The starting design was a 93-residue minibinder modelled against a DUF2325 domain-containing protein from Bacillota.

Target sequence: MSVVIIGGHERMERIYKDTGKKHGCKVKVFTKMQGNLMKRIGNPDYIVTFTDVVSHKLLDMTMKISRKKNIPNLRCHNSSLQALENALMEVKSNAKVNSLKKNQI

Starting binder: HEEGEEDEEAADAALVALLEAAIARRAHLRSMRRRLRRIIRRIVRLLRRVPSKLNRRAYRRVIRDAVRESPNSGGSLYSFLRQVLRSVRGDLQ

Predicted structure:
Amino acid sequence: MSVVIIGGHERMERIYKDTGKKHGCKVKVFTKMQGNLMKRIGNPDYIVTFTDVVSHKLLDMTMKISRKKNIPNLRCHNSSLQALENALMEVKSNAKVNSLKKNQI
Amino acid sequence: HEEGEEDEEAADAALVALLEAAIARRAHLRSMRRRLRRIIRRIVRLLRRVPSKLNRRAYRRVIRDAVRESPNSGGSLYSFLRQVLRSVRGDLQ
């Protein structure tokens, strides 16, 4: 399962990635607005956005990408490690439900 | 039994000692010593209230690495520690 994390502090990126790995997720992290973000984000299964630590430009572009590519985005109002763990558990639960819906005729 | 609590007290004291050693060695950190001391003490005090033992260890590791890396200025280290404090506070809820 692939997850893109948007926001947070750049020095905490390693911890965000490690936390995702512990929960069975392949994680990319973008803490700053970057050129060609649409391509760099790719097509992850889910986006998690830290709304307490994110620039307006990064947030706005992430929302545009999420809508355009139809990628679910979970907003996380705390950038804490427990909040990330809770968000990843929710993401994994929601992905399972979506998979079941696709298999139903 | 209070196993683990004594280990964590030692780990917290080690972080404070690491910061003090860095302040003693680096002029740029000395200019920020009051703010650095205040914020590290607040972080370690609040860490005891973080429920997850693994997350408490993760916070200590990232603090240790940041102090050892010794960013170019005390302001950069202080800014990072403020982000750690915000994260720790979020875990108390």
């Amino acid at each position: 399962m692939s997850v893109v994390i948007i926001g947070g502090h750049e020095r905490m990126e390693r911890i965000y990635k490690d936390t995702g790995k512990k929960h069975g997720c392949k994680v990319k992290v973008f803490t700053k607005m970057q050129g060609n973000l649409m391509k760099r984000i790719g097509n992850p299964d889910y986006i998690v956005t830290f709304t307490d630590v994110v620039s307006h430009k990064l947030l706005d572009m992430t929302m545009k990408i999420s809508r355009k590519k139809n990628i679910p985005n979970l907003r996380c109002h705390n950038s804490s490690l427990q909040a990330l763990e809770n968000a990843l558990m929710e993401v994994k639960s929601n992905a399972k439900v979506n998979s079941l819906k696709k298999n139903q005729i | 039994h209070e196993e683990g609590e004594e280990d964590e007290e030692a780990a917290d004291a080690a972080l404070v000692a690491l910061l003090e050693a860095a302040i003693a060695r680096r002029a740029h950190l000395r200019s920020m010593r009051r703010r650095l001391r205040r914020i590290i003490r607040r972080i370690v005090r609040l860490l005891r209230r973080v429920p997850s033992k693994l997350n408490r260890r993760a916070y200590r590791r990232v603090i240790r690495d940041a102090v050892r890396e010794s960013p170019n200025s005390g302001g950069s280290l202080y800014s990072f520690l403020r982000q750690v404090l915000r994260s720790v506070r979020g875990d108390l809820q």

The binder sat on the target through its third and fourth helices. From helix 3, Asn55 and Tyr59 lay against target Leu81, Asn55 also hydrogen-bonded to Glu85, and Val62 met Ile15. From helix 4, Phe80 and Gln83 touched target Arg11 and His9 respectively, Arg86 hydrogen-bonded to the Asp52 backbone, and Asp91 engaged Ser80 through Gln82. All structures and binding outcomes here were computed, and none was measured.

## Trial 1: Tyr59 to Asn

With Tyr59 changed to Asn, the parent sequence remained the better predicted binder. The helix 3 tyrosine had rested against target Leu81 and hydrogen-bonded to its backbone. The variant could not be placed reliably, perhaps because asparagine is too short to do both jobs.

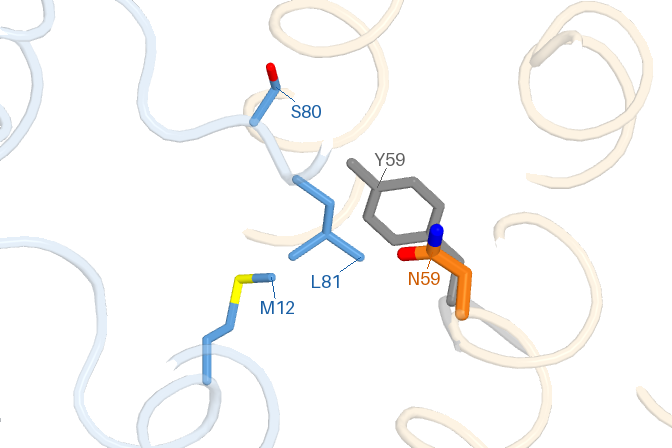
Tyr59 to Asn, overlaid on the earlier pose, with the old side chain gray, the new one orange and target Met12, Ser80 and Leu81 blue. These views use one predicted model apiece and draw its polar contacts as dashes; the text counts only contacts that most of the models share.

## Trial 2: Asn72 to Ile

With Asn72 changed to Ile, the binder's predicted hold tightened, and the edit was carried forward. This loop position had made no stable contact, whereas isoleucine lay against target Arg11. Arginine has a hydrocarbon stretch beneath its charged tip, which plausibly suited a nonpolar neighbor.

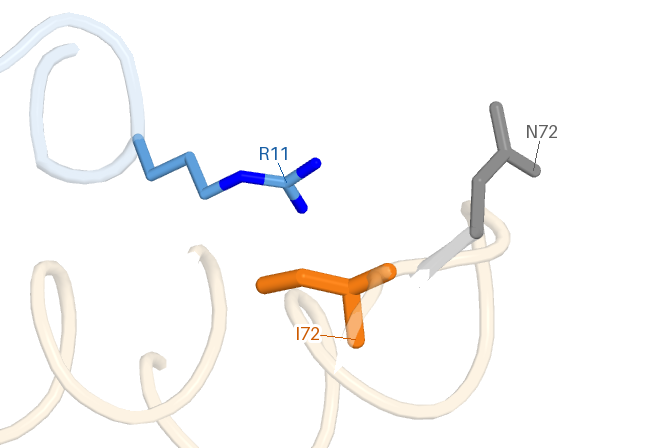
Asn72 to Ile beside target Arg11.

## Trial 3: Asn55 to Ala

Relative to the parent sequence, Asn55 to Ala was predicted to strongly disfavor complex formation. The helix 3 asparagine had touched target Leu81, and without it no dependable binding arrangement emerged. Alanine suits helices, so lost reach or polarity was the likelier cause.

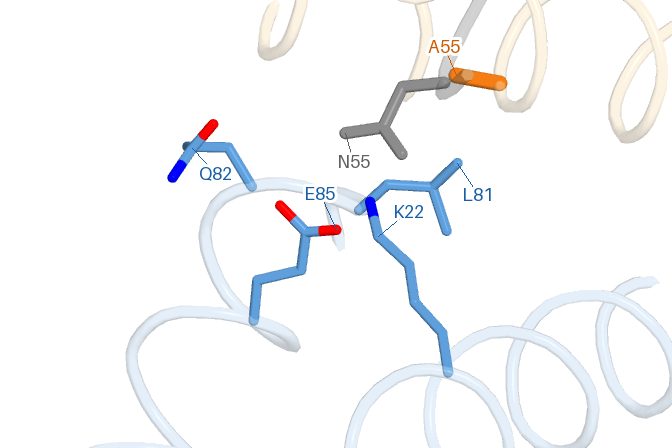
Asn55 to Ala near target Leu81, Gln82 and Glu85.

## Trial 4: Asn55 to Leu

Asn55 to Leu left the parent sequence the better predicted binder by far. Although leucine is close to asparagine in size and a natural partner for target Leu81, the variant's placement was uncertain. With target Gln82 and Glu85 nearby, the site may have needed a polar group.

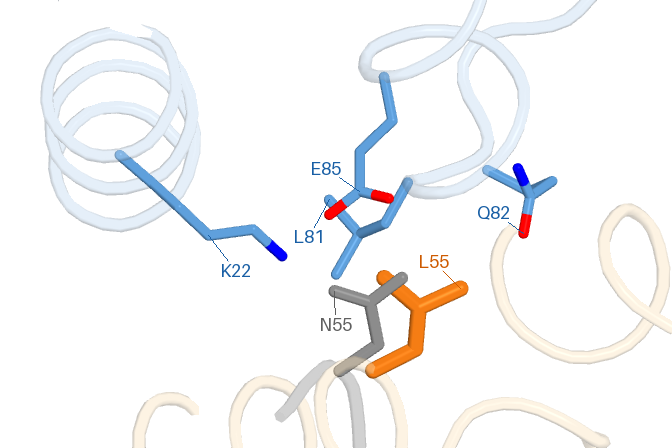
Asn55 to Leu near target Leu81, Gln82 and Glu85.

## Trial 5: Asp91 to Arg

With Asp91 changed to Arg, the modelled hold loosened sharply. From helix 4, aspartate had hydrogen-bonded to target Ser80 and the backbone of Leu81 and Gln82, at the start of a target helix. Exposed backbone NH groups at such sites favor negative acceptors, which may explain why the positive arginine gave no reliable complex.

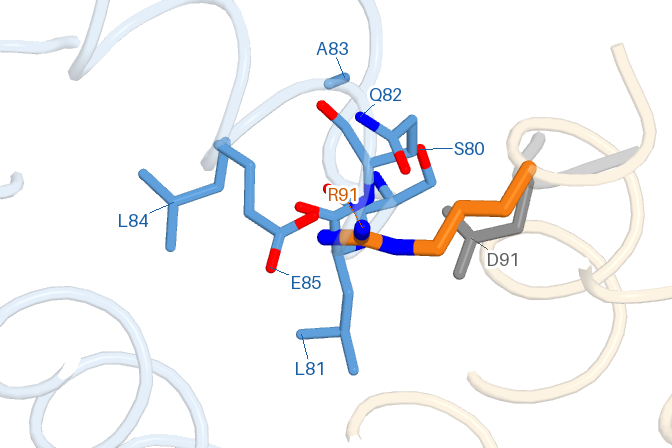
Asp91 to Arg, overlaid on the earlier pose, near target Ser80 through Glu85.

## Trial 6: Arg86 to Tyr

Compared with the parent sequence, Arg86 to Tyr was predicted to disfavor binding. The helix 4 arginine had only grazed target Asp52 and Val53, while tyrosine lay against Asp52 and hydrogen-bonded to it. These added contacts did not explain the loss, though removing a positive charge near an aspartate may have mattered.

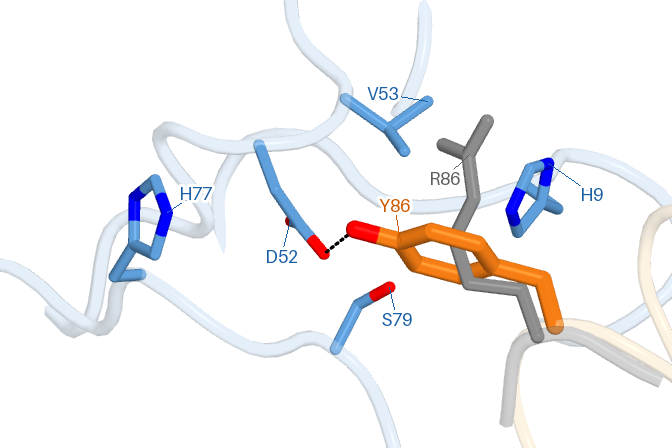
Arg86 to Tyr near target His9, Asp52 and Val53.

## Trial 7: Asp91 to Thr

After Asp91 to Thr, the parent sequence was still much the better predicted binder. No trustworthy arrangement replaced the hydrogen bonds to target Ser80 through Gln82. Threonine can accept hydrogen bonds, but its neutral hydroxyl was apparently a poor substitute for a carboxylate.

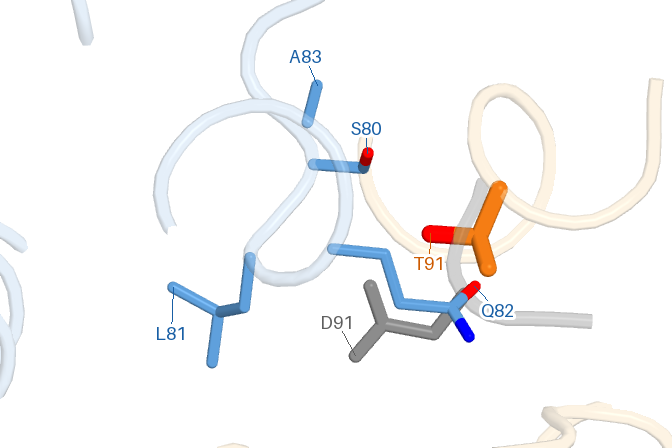
Asp91 to Thr near target Ser80 through Ala83.

## Trial 8: Asp91 to Gln

With Asp91 changed to Gln, the computed hold weakened greatly, and the binder's position became uncertain. Glutamine offers a carbonyl oxygen but is longer and uncharged, suggesting that the site at target Ser80 required aspartate's charge, its length or both.

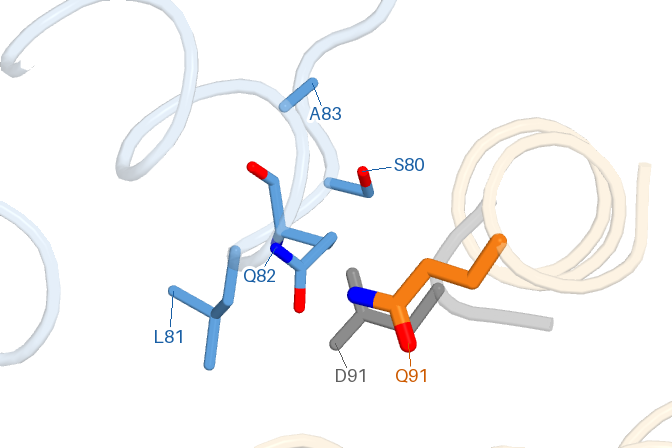
Asp91 to Gln near target Ser80 through Ala83.

## Trial 9: Gln83 to Phe

Relative to the parent sequence, Gln83 to Phe was predicted to strongly favor complex formation, and it was kept. The helix 4 glutamine had touched target His9 and hydrogen-bonded to Ser79. Phenylalanine spread across Gly8, His9, Met12, Val53 and Ser79, and covering this partly nonpolar patch probably outweighed the lost hydrogen bond.

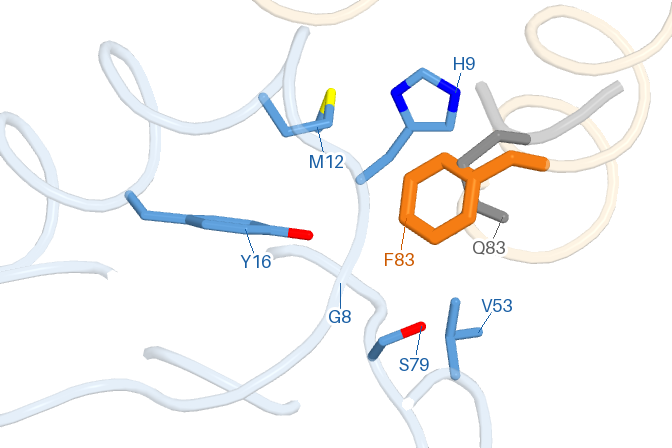
Gln83 to Phe among target Gly8, His9, Met12, Val53 and Ser79.

## Trial 10: Arg61 to Gly

Arg61 to Gly roughly matched the parent sequence in predicted binding and was not adopted. The helix 3 arginine had only brushed the like-charged target Arg14, so there was probably little to lose. Glycine made no lasting contact, and binder Phe83 drew away from target Ser79 without evident cost.

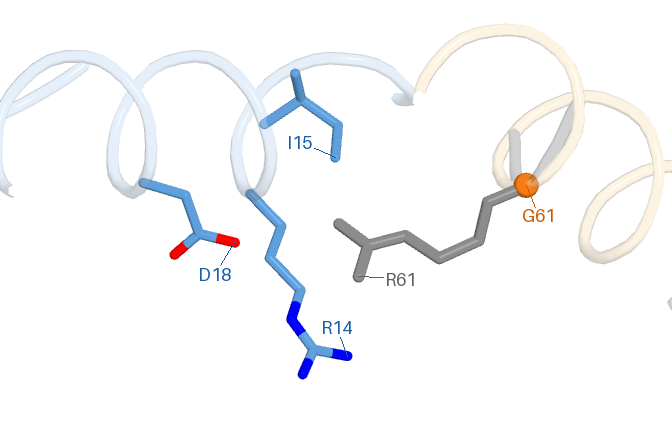
Arg61 to Gly near target Arg14, Ile15 and Asp18.

## Trial 11: Phe80 to Val

With Phe80 changed to Val, the predicted hold loosened. The ring on helix 4 had spanned target His9, Arg11 and Met12, whereas valine reached only Arg11. Both side chains are nonpolar, so size and shape seemed to matter here.

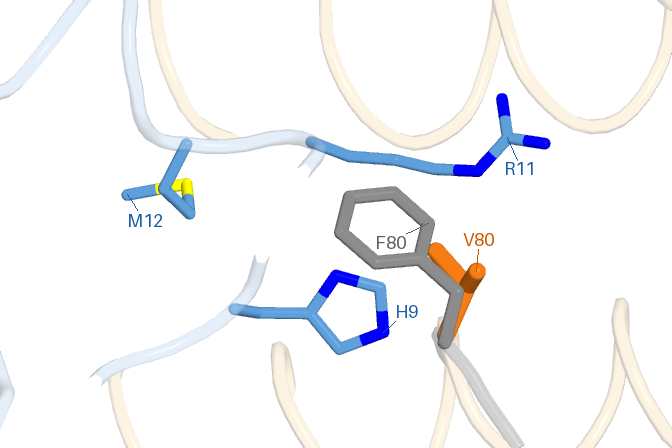
Phe80 to Val beside target His9, Arg11 and Met12.

## Trial 12: Phe83 to Arg

Against the parent sequence, Phe83 to Arg was computed to heavily disfavor complex formation. The variant had no well-defined placement. A flexible, charged side chain presumably fitted poorly where the ring had covered target Met12 and Val53.

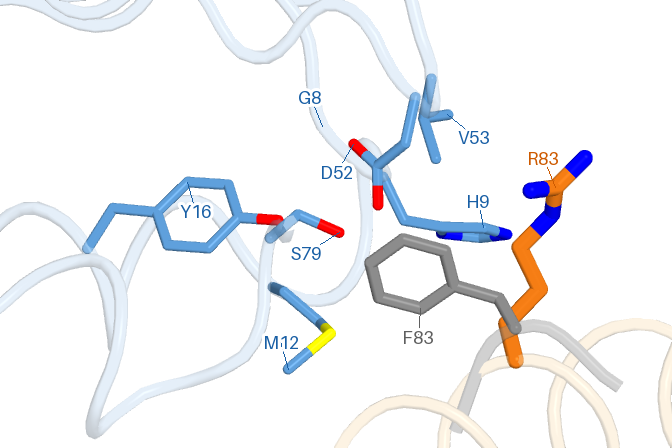
Phe83 to Arg near target His9, Met12, Asp52 and Val53.

## Trial 13: Glu69 to Gln

Glu69 to Gln gave a predicted binder about equal to the parent sequence, which was retained. The loop's salt bridge to target Arg11 became a hydrogen bond, and binder Phe83 lost touch with target Ser79. A neutral partner apparently served Arg11 about as well.

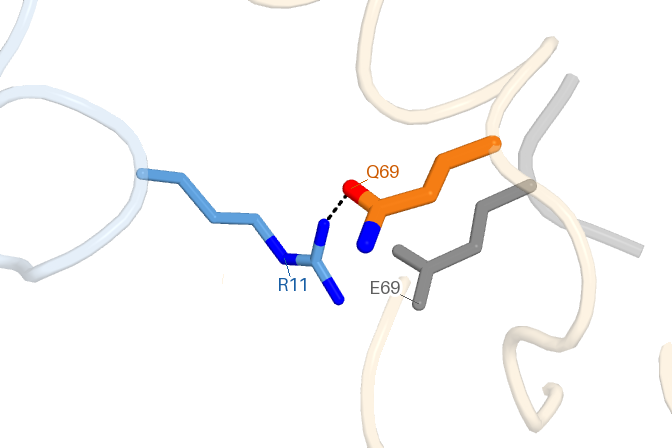
Glu69 to Gln beside target Arg11.

## Trial 14: Phe83 to Asp

With Phe83 changed to Asp, the modelled hold became far weaker. Aspartate touched and hydrogen-bonded to target His9 but left the rest of the patch. Binder Glu69 also lost its salt bridge to target Arg11, and binder Phe80 its contact with Met12, suggesting that the ring had helped seat its neighbors.

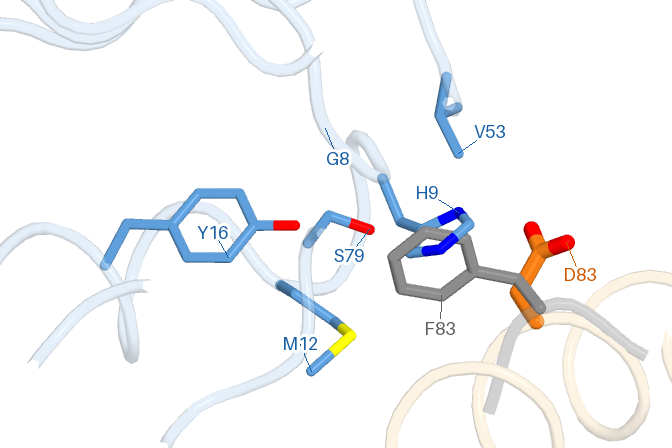
Phe83 to Asp near target His9, Met12 and Val53.

## Trial 15: Asn55 to His

Relative to the parent sequence, Asn55 to His was predicted to favor binding, and it was carried forward. Where asparagine had touched only target Leu81, histidine also met Gln82 and Glu85, hydrogen-bonding to the latter. Its compact polar ring seemed to suit this mixed surface. Elsewhere, binder Ala66 and Ser87 gained contact with target Arg11 and Ser80 respectively, while binder Phe83 lost target Gly8 and Ser79.

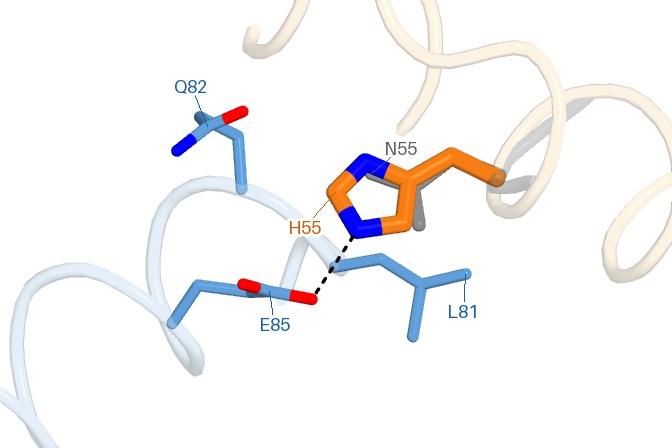
Asn55 to His beside target Leu81, Gln82 and Glu85.

## Trial 16: Glu69 to Leu

Glu69 to Leu about equalled the parent sequence as a predicted binder and was set aside. Leucine merely skimmed target Arg11, and binder Ala66 lost that contact, while binder Phe83 regained target Ser79. The salt bridge again appeared dispensable.

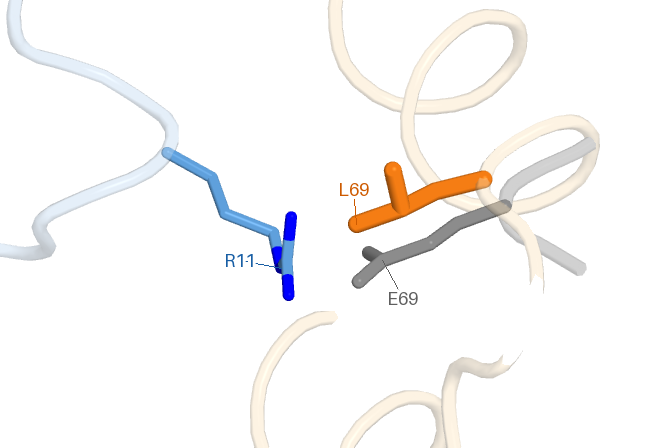
Glu69 to Leu near target Arg11.

## Trial 17: Ser76 to Lys

With Ser76 changed to Lys, the predicted hold was essentially unchanged, and the parent sequence stayed. The helix 4 serine had scarcely reached target Arg11, and lysine made no persistent contact, presumably keeping its charge clear.

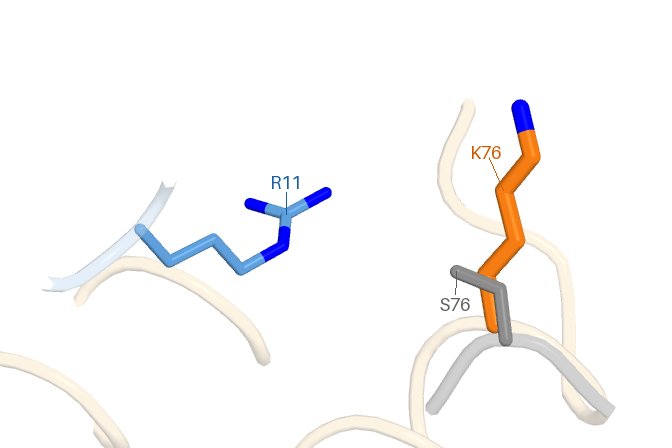
Ser76 to Lys near target Arg11.

## Trial 18: His55 to Tyr

Compared with the parent sequence, His55 to Tyr was predicted to strongly disfavor complex formation. Tyrosine still touched target Leu81 and Gln82 and hydrogen-bonded to Glu85, but no longer lay against that glutamate. The larger ring may have fitted awkwardly, though the contacts hardly explained so large a loss.

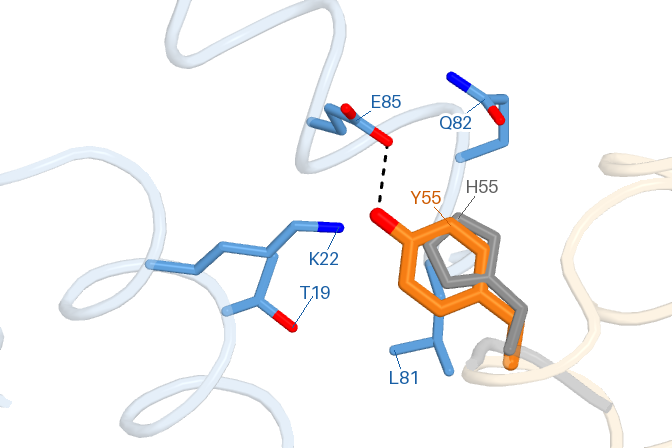
His55 to Tyr near target Lys22, Leu81, Gln82 and Glu85.

## Trial 19: Arg35 to Glu

Arg35 to Glu roughly matched the parent sequence in computed binding and was not kept. Neither side chain engaged the target from this helix 2 position, which probably explains why reversing the charge mattered little.

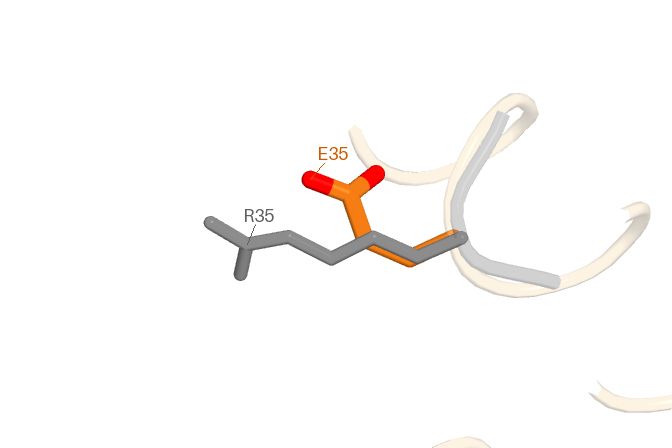
Arg35 to Glu, with no target residue close enough to be drawn.

## The final design

The best design combined Asn55 to His, Asn72 to Ile and Gln83 to Phe, and was predicted to bind far better than the starting design.

Final binder: HEEGEEDEEAADAALVALLEAAIARRAHLRSMRRRLRRIIRRIVRLLRRVPSKLHRRAYRRVIRDAVRESPISGGSLYSFLRFVLRSVRGDLQ

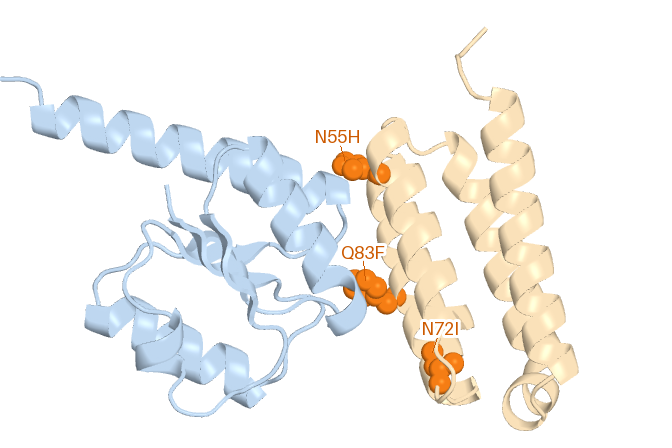
The final complex, with the target pale blue, the binder pale orange and the side chains that differ from the start as orange spheres.

The predictions favored a binder that served two regions of the target. Around target His9, Met12 and Val53, they favored large nonpolar rings at binder positions 80 and 83. Isoleucine at loop position 72 also helped, although its contact with target Arg11 was not evident in the final model. Around target Ser80 through Glu85, they favored closely fitted hydrogen-bonding groups on the binder: a short carboxylate at 91, a compact polar ring at 55 and tyrosine at 59.

The edits to avoid, by these predictions, were Arg or Asp at binder position 83, Val at 80, Asn at 59, Tyr at 86, Ala, Leu or Tyr at 55, and every tested replacement of Asp91. Binder positions 35, 61, 69 and 76 tolerated the edits tried and appeared to offer the most freedom.